Student: The target is a bacterial DUF4242 domain-containing protein: MPRYLIERNIPGASKLTSEDLCNISAKSNQVVAGLDRPYTWITSYVAGDKIYCVHEADSAETVYRHAREGGFPADLVSEIASEFGPQTARQTARV

The starting nanobody, numbered sequentially along its chain, is: QVKLEESGGGLVQAGGSLRLSCAASGSTLLITRMGWFRQAPGKEREFVADIWWTEGTTYYADSVKGRFTIYRDNYKNTVYLQMNSLKPEDTAVYYCNAISLKRYKQYWGQGTQVTVSS

Modelled complex:
Amino acid sequence: MPRYLIERNIPGASKLTSEDLCNISAKSNQVVAGLDRPYTWITSYVAGDKIYCVHEADSAETVYRHAREGGFPADLVSEIASEFGPQTARQTARV
Amino acid sequence: QVKLEESGGGLVQAGGSLRLSCAASGSTLLITRMGWFRQAPGKEREFVADIWWTEGTTYYADSVKGRFTIYRDNYKNTVYLQMNSLKPEDTAVYYCNAISLKRYKQYWGQGTQVTVSS
Repeated sequence: MPRYLIERNIPGASKLTSEDLCNISAKSNQVVAGLDRPYTWITSYVAGDKIYCVHEADSAETVYRHAREGGFPADLVSEIASEFGPQTARQTARV
Repeated sequence: QVKLEESGGGLVQAGGSLRLSCAASGSTLLITRMGWFRQAPGKEREFVADIWWTEGTTYYADSVKGRFTIYRDNYKNTVYLQMNSLKPEDTAVYYCNAISLKRYKQYWGQGTQVTVSS
């Protein structure tokens, strides 16, 4: 199932407290549970005035539906083509 | 906390126009969406229009598309609903709504009455 990177522009995002993030997370989980489609919220990062989320979903349309139902901006939704990191140098013969 | 104050409701003849305003005050940082809902007597509250704060994307109920326009003031936490070509079916109490990520809360105004006479 595809994974999506969602960029959310939220002025003041880095001022969100742990209590705020707890409440946001509860709402996101509620929205996920109410979707009639396969959906997994994997992780989110708050950085500057943005939140970047990684979701697993059957389509980008379902990601936008989650965003609309939760009141979360979804300024850019991109399908993740690949992931790599320090261990990738050891895993590939193509280098 | 966020406080929402609506204004601009009233009585108007069919085919006429009204502009509703909703001013947000208080802790307005982290508002992501503001919009309008309406409730006619004996009916459930229904979505009318909203605007997403950073990107400015707007959404409308099918019943109002082409007649209503939602927009915001770039320098104020105020949204407007321009209602044109009003019909008796648009008669309702119109409620402003906002979503804030601060403690994840929805806020509602007190409502403003719009009455469209035939």

All structures and outcomes here are computed, not measured.

Binder Leu101, in CDR3, rests against target Ile10, Ile24 and Phe72. Does Leu101→Asn favour or disfavour binding?

Tutor: It strongly disfavours predicted binding, and the variant cannot be placed reliably. A polar amide probably suits this hydrophobic patch poorly. The starting design remains the incumbent.

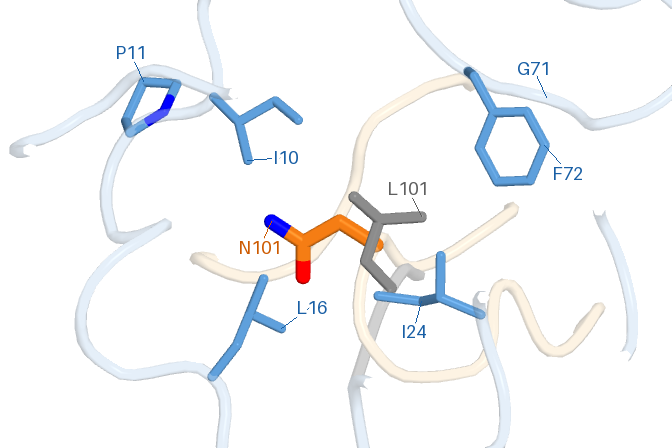
Leu101→Asn overlaid on the earlier pose, old side chain gray and new orange, with target Ile10, Ile24 and Phe72 in blue. These views use one predicted model apiece and draw its polar contacts as dashes; the text goes by what most predictions agree on, which may be fewer bonds.

Student: Binder Lys102 lies against target Asp20 in a salt bridge. Does Lys102→Leu lose affinity?

Tutor: Yes, predicted affinity falls. Leucine only grazes target Leu16 and Asp20, and likely cannot make up for the lost charge pairing.

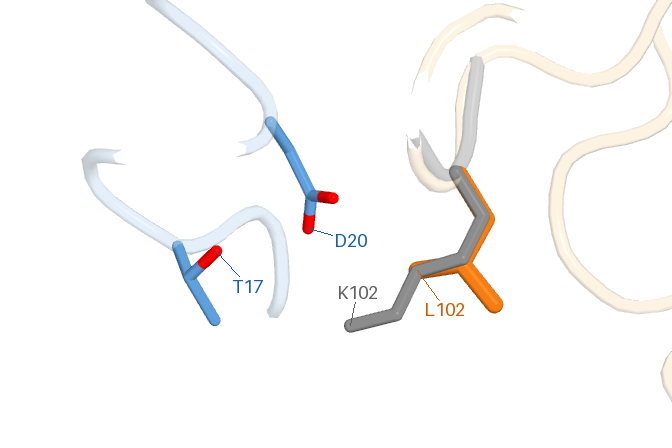
Lys102→Leu beside target Thr17 and Asp20.

Student: In CDR1, Thr32 hydrogen-bonds to the target's Gly71 backbone and meets Pro73. Where does Thr32→His land relative to the incumbent?

Tutor: Far below it in the predictions, with no dependable binding arrangement. The ring may be too bulky where threonine sits close to the target backbone.

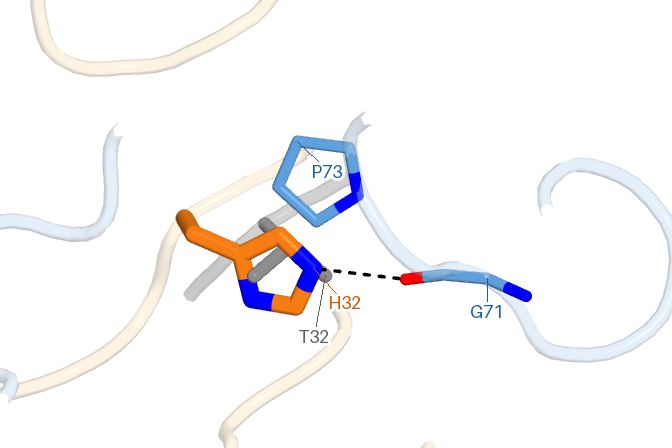
Thr32→His beside target Gly71 and Pro73.

Student: Glu55, in CDR2, sits near target Asp75, also negatively charged. Is Glu55→Ser predicted to be an improvement?

Tutor: Yes, and it is carried forward. Serine makes only slight contact with Asp75, so the gain probably comes from relieving repulsion.

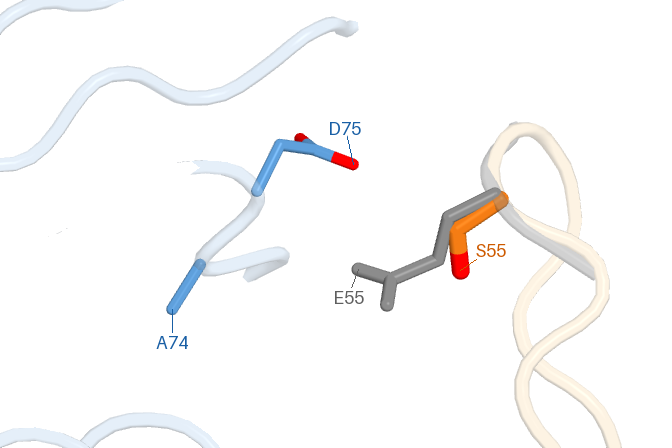
Glu55→Ser beside target Ala74 and Asp75.

Student: Leu30, in CDR1, contacts target Gly12 and Leu16. Is binding increased, decreased or unchanged by Leu30→Phe?

Tutor: Predicted binding increases, and Phe30 joins the incumbent. The ring keeps those contacts and reaches target Ile10 and Lys15. Broader packing seems to outweigh a lost hydrogen bond between binder Thr54 and the target's Asn9 backbone.

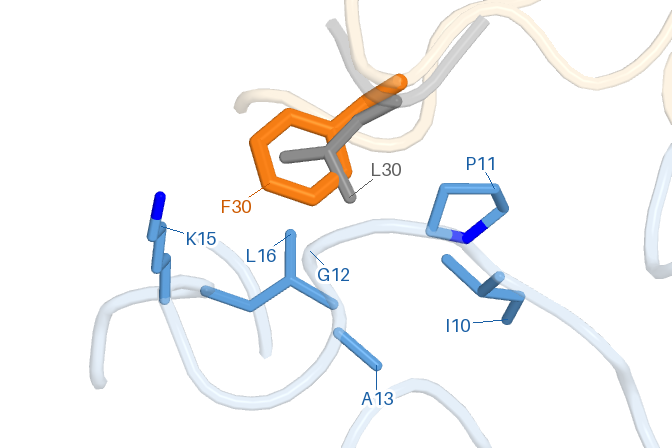
Leu30→Phe among target Ile10, Gly12, Lys15 and Leu16.

Student: Trp52, in CDR2, lies across target Arg68, Gly71, Phe72 and Pro73. Does Trp52→Tyr bind more poorly than the incumbent?

Tutor: No, it is expected to bind more strongly, and is kept. Tyrosine retains Arg68, Phe72 and Pro73, though both it and binder Ile99 lose packing against Gly71. A smaller ring with a polar tip may fit better, but the contacts don't explain the gain.

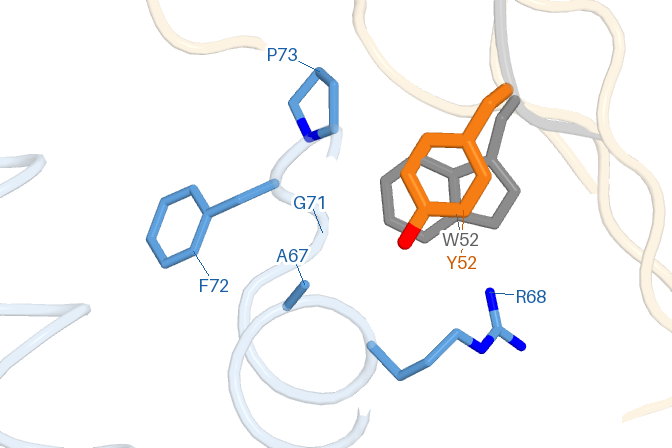
Trp52→Tyr among target Arg68, Gly71, Phe72 and Pro73.

Student: Tyr104, in CDR3, nestles among target Asn23, Ile24, Lys27, Gly70 and Phe72, hydrogen-bonding to the Gly70 backbone. Does Tyr104→Gln favour or disfavour binding?

Tutor: It heavily disfavours modelled binding, and no trustworthy complex emerges. Glutamine can form hydrogen bonds, but presumably cannot replace the ring's broad surface.

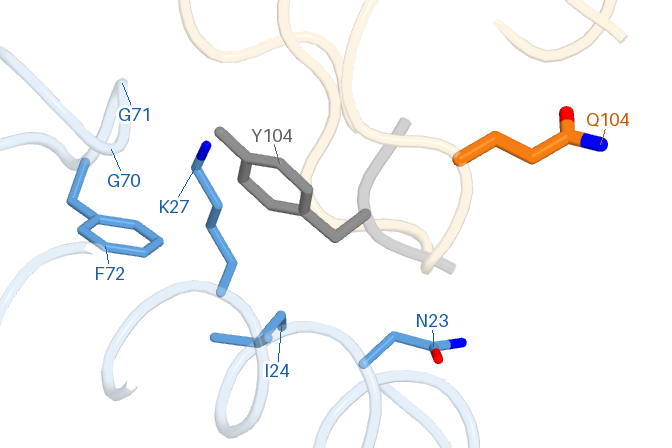
Tyr104→Gln overlaid on the earlier pose, with target Asn23, Ile24, Lys27, Gly70 and Phe72.

Student: Arg33, in CDR1, hydrogen-bonds to the backbone of target Arg68, close to that residue's positive charge. Does Arg33→Asn lose affinity?

Tutor: Yes, predicted affinity drops sharply. Asparagine bonds to the target's Gly71 backbone instead, and binder Tyr52 loses its packing against target Phe72. A long or positive side chain may help organise this region.

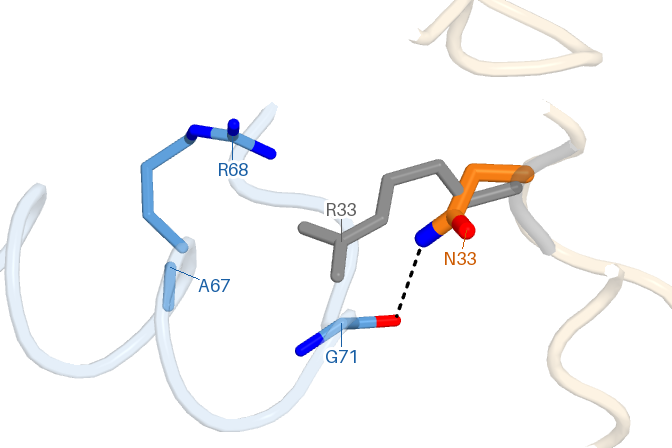
Arg33→Asn beside target Ala67, Arg68 and Gly71.

Student: Binder Phe30 now touches target Gly12, Lys15 and Leu16. Where does Phe30→Gln land?

Tutor: Far below the incumbent, as computed. Glutamine bonds to the Gly12 backbone and keeps Leu16, but loses Lys15. Binder Leu29 and Thr54 gain contacts, while Lys102 loses packing against target Asp20. Nonpolar coverage appears to matter more here than a new hydrogen bond.

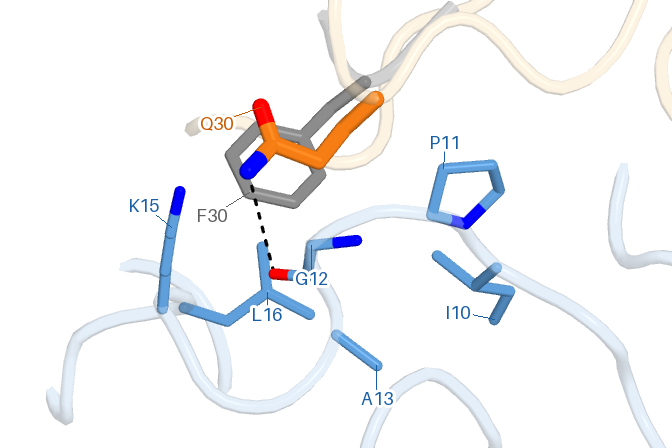
Phe30→Gln among target Gly12, Lys15 and Leu16.

Student: Binder Leu29 just brushes target Pro11. Is Leu29→Glu predicted to be an improvement?

Tutor: No, roughly equal, so leucine stays. Glutamate only skims target Pro11, Gly12 and Lys15, suggesting a peripheral position that contributes little.

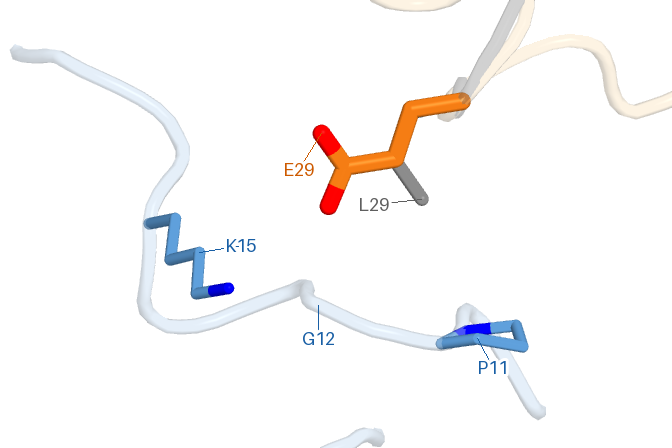
Leu29→Glu beside target Pro11, Gly12 and Lys15.

Student: Thr54, in CDR2, now lightly touches target Asn9 and Pro11. How would you classify the effect of Thr54→Asn?

Tutor: Predicted binding is essentially unchanged, and threonine stays. Asparagine settles against Pro11, but that edge contact seems to add little.

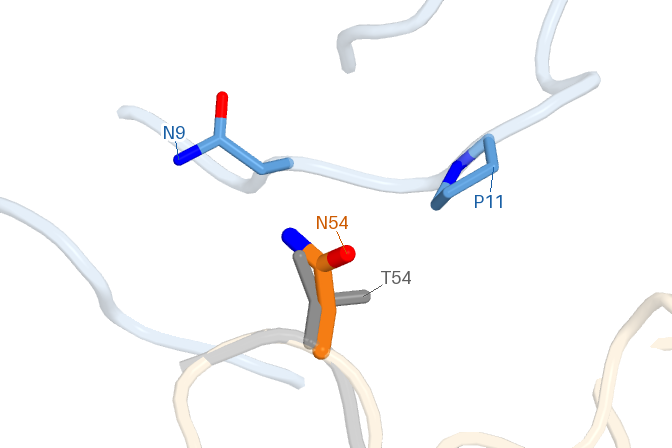
Thr54→Asn beside target Asn9 and Pro11.

Student: Binder Tyr52 rests on target Arg68, Phe72 and Pro73. Does Tyr52→Phe bind more poorly than the incumbent?

Tutor: Yes, modelled binding is weaker. Phenylalanine keeps those contacts and adds target Gly71, but binder Arg33 loses its hydrogen bond to the Arg68 backbone. The hydroxyl may suit these polar surroundings, though the contacts leave the cause uncertain.

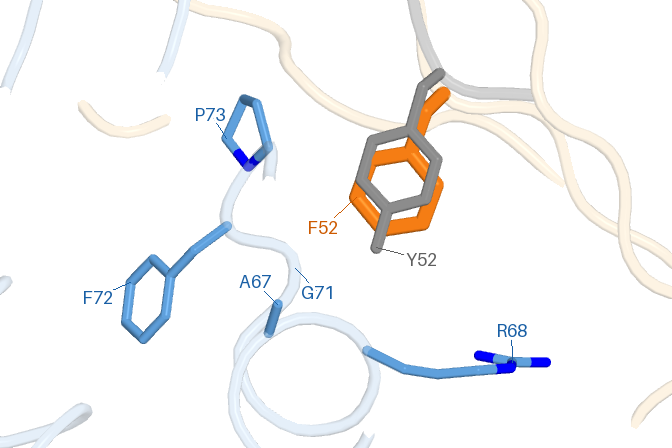
Tyr52→Phe among target Arg68, Gly71, Phe72 and Pro73.

Student: Binder Tyr104 spans the target from Asn23, Ile24 and Lys27 across to Gly70 and Phe72. Does Tyr104→His favour or disfavour binding?

Tutor: It strongly disfavours predicted binding. Histidine keeps the Gly70 hydrogen bond and most contacts, and binder Ile99 gains target Gly71, but packing against Gly70 disappears. The bond apparently cannot compensate for a smaller, more polar ring.

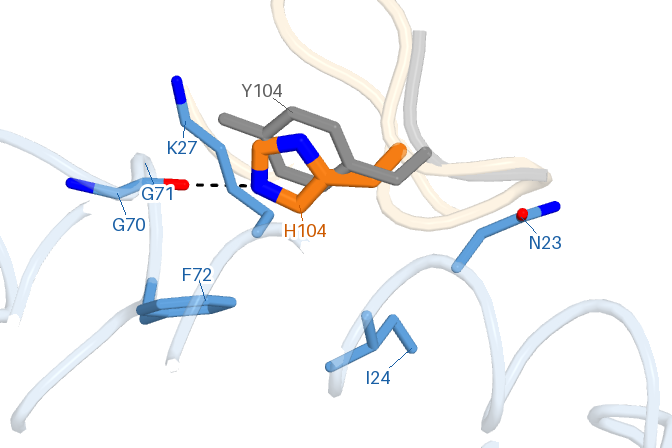
Tyr104→His among target Asn23, Ile24, Lys27, Gly70 and Phe72.

Student: At that same site between target Ile24 and Gly70, does Tyr104→Gly lose affinity?

Tutor: Yes, a large loss is predicted, and the binder's placement becomes uncertain. Removing the side chain likely empties the site and loosens CDR3.

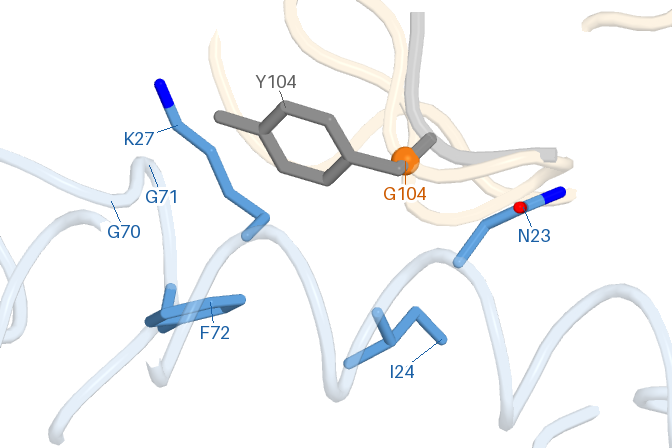
Tyr104→Gly among target Asn23, Ile24, Lys27, Gly70 and Phe72.

Student: Binder Leu101 still meets target Ile10, Ile24 and Phe72. Where does Leu101→Ile land?

Tutor: Its predicted binding is far below the incumbent's. Isoleucine keeps Ile10 and Ile24 but misses Phe72. Binder Phe30 also loses target Lys15, and binder Tyr104 loses target Ile24. Branching nearer the backbone probably disturbs the fit, so shape seems to matter alongside hydrophobicity.

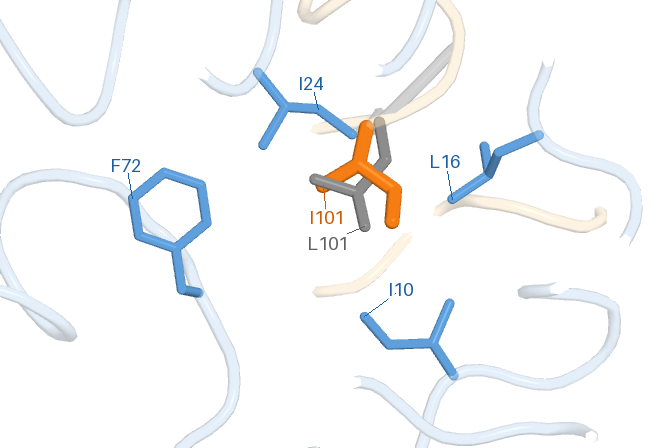
Leu101→Ile among target Ile10, Leu16, Ile24 and Phe72.

Student: Binder Arg33 bonds to the backbone of target Arg68. Is binding increased, decreased or unchanged by Arg33→Lys?

Tutor: About unchanged in the predictions, so arginine stays. Lysine remains near Arg68's charge but lacks the hydrogen bond. That suggests the bond is dispensable, and that length or positive charge is what asparagine lacks.

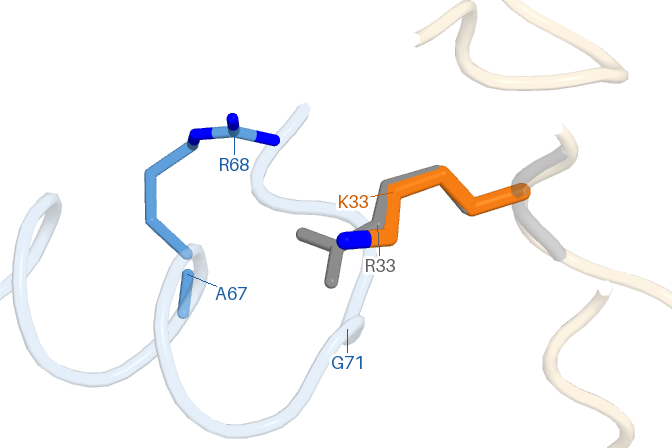
Arg33→Lys beside target Ala67, Arg68 and Gly71.

Student: Binder Tyr104 combines its ring contacts with a hydrogen bond to target Gly70. Does Tyr104→Phe bind more poorly than the incumbent?

Tutor: Yes, it is expected to bind much more poorly. The ring keeps target Asn23, Ile24, Lys27 and Phe72, but loses both bonding and packing at Gly70. Binder Tyr52 loses target Phe72, while binder Leu29 gains target Pro11. Taken with histidine, this suggests the site needs the full ring and its hydroxyl together.

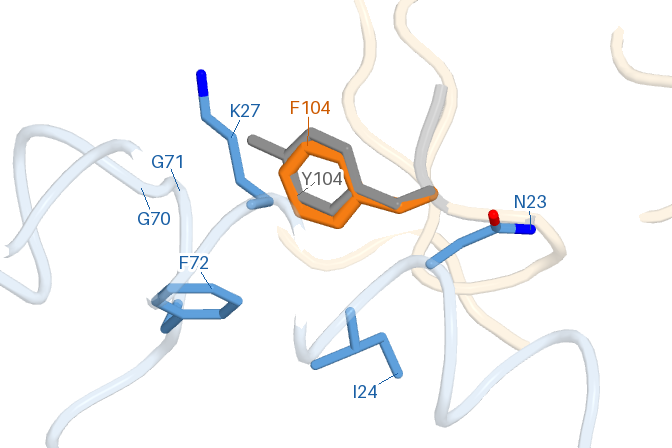
Tyr104→Phe among target Asn23, Ile24, Lys27, Gly70 and Phe72.

Student: Which design is best overall?

Tutor: The one carrying Leu30→Phe/Trp52→Tyr/Glu55→Ser, predicted to bind far better than the start: QVKLEESGGGLVQAGGSLRLSCAASGSTLFITRMGWFRQAPGKEREFVADIYWTSGTTYYADSVKGRFTIYRDNYKNTVYLQMNSLKPEDTAVYYCNAISLKRYKQYWGQGTQVTVSS

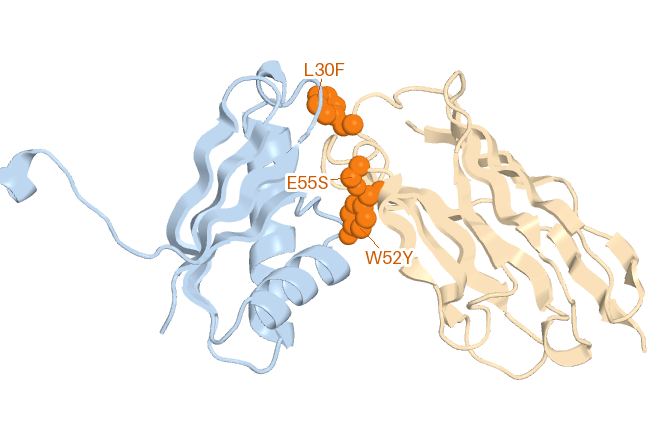
The final complex, target pale blue and binder pale orange, with Leu30→Phe/Trp52→Tyr/Glu55→Ser as orange spheres.

Student: What does this target want from a binder?

Tutor: The predictions favour a closely fitted CDR3. That means leucine at 101 against target Ile10, Ile24 and Phe72, tyrosine at 104 reaching the target's Gly70 backbone, and positive residues at 102 and 103 facing target Asp20 and Glu19.

In CDR1 they favour phenylalanine at 30, compact threonine at 32, and a long positive side chain at 33. In CDR2 they favour tyrosine at 52 and neutral serine at 55. Binder Asp50 forms a salt bridge with target Arg68 and binder Tyr59 lies against it, though these, like Arg103, are untested by replacement. Binder positions 29 and 54 tolerate the replacements tried.

The predictions argue against negative charge near target Asp75, polar amides at binder positions 30 and 101, and extra bulk at 32. Even conservative replacements at 101 and 104 carry a large predicted cost.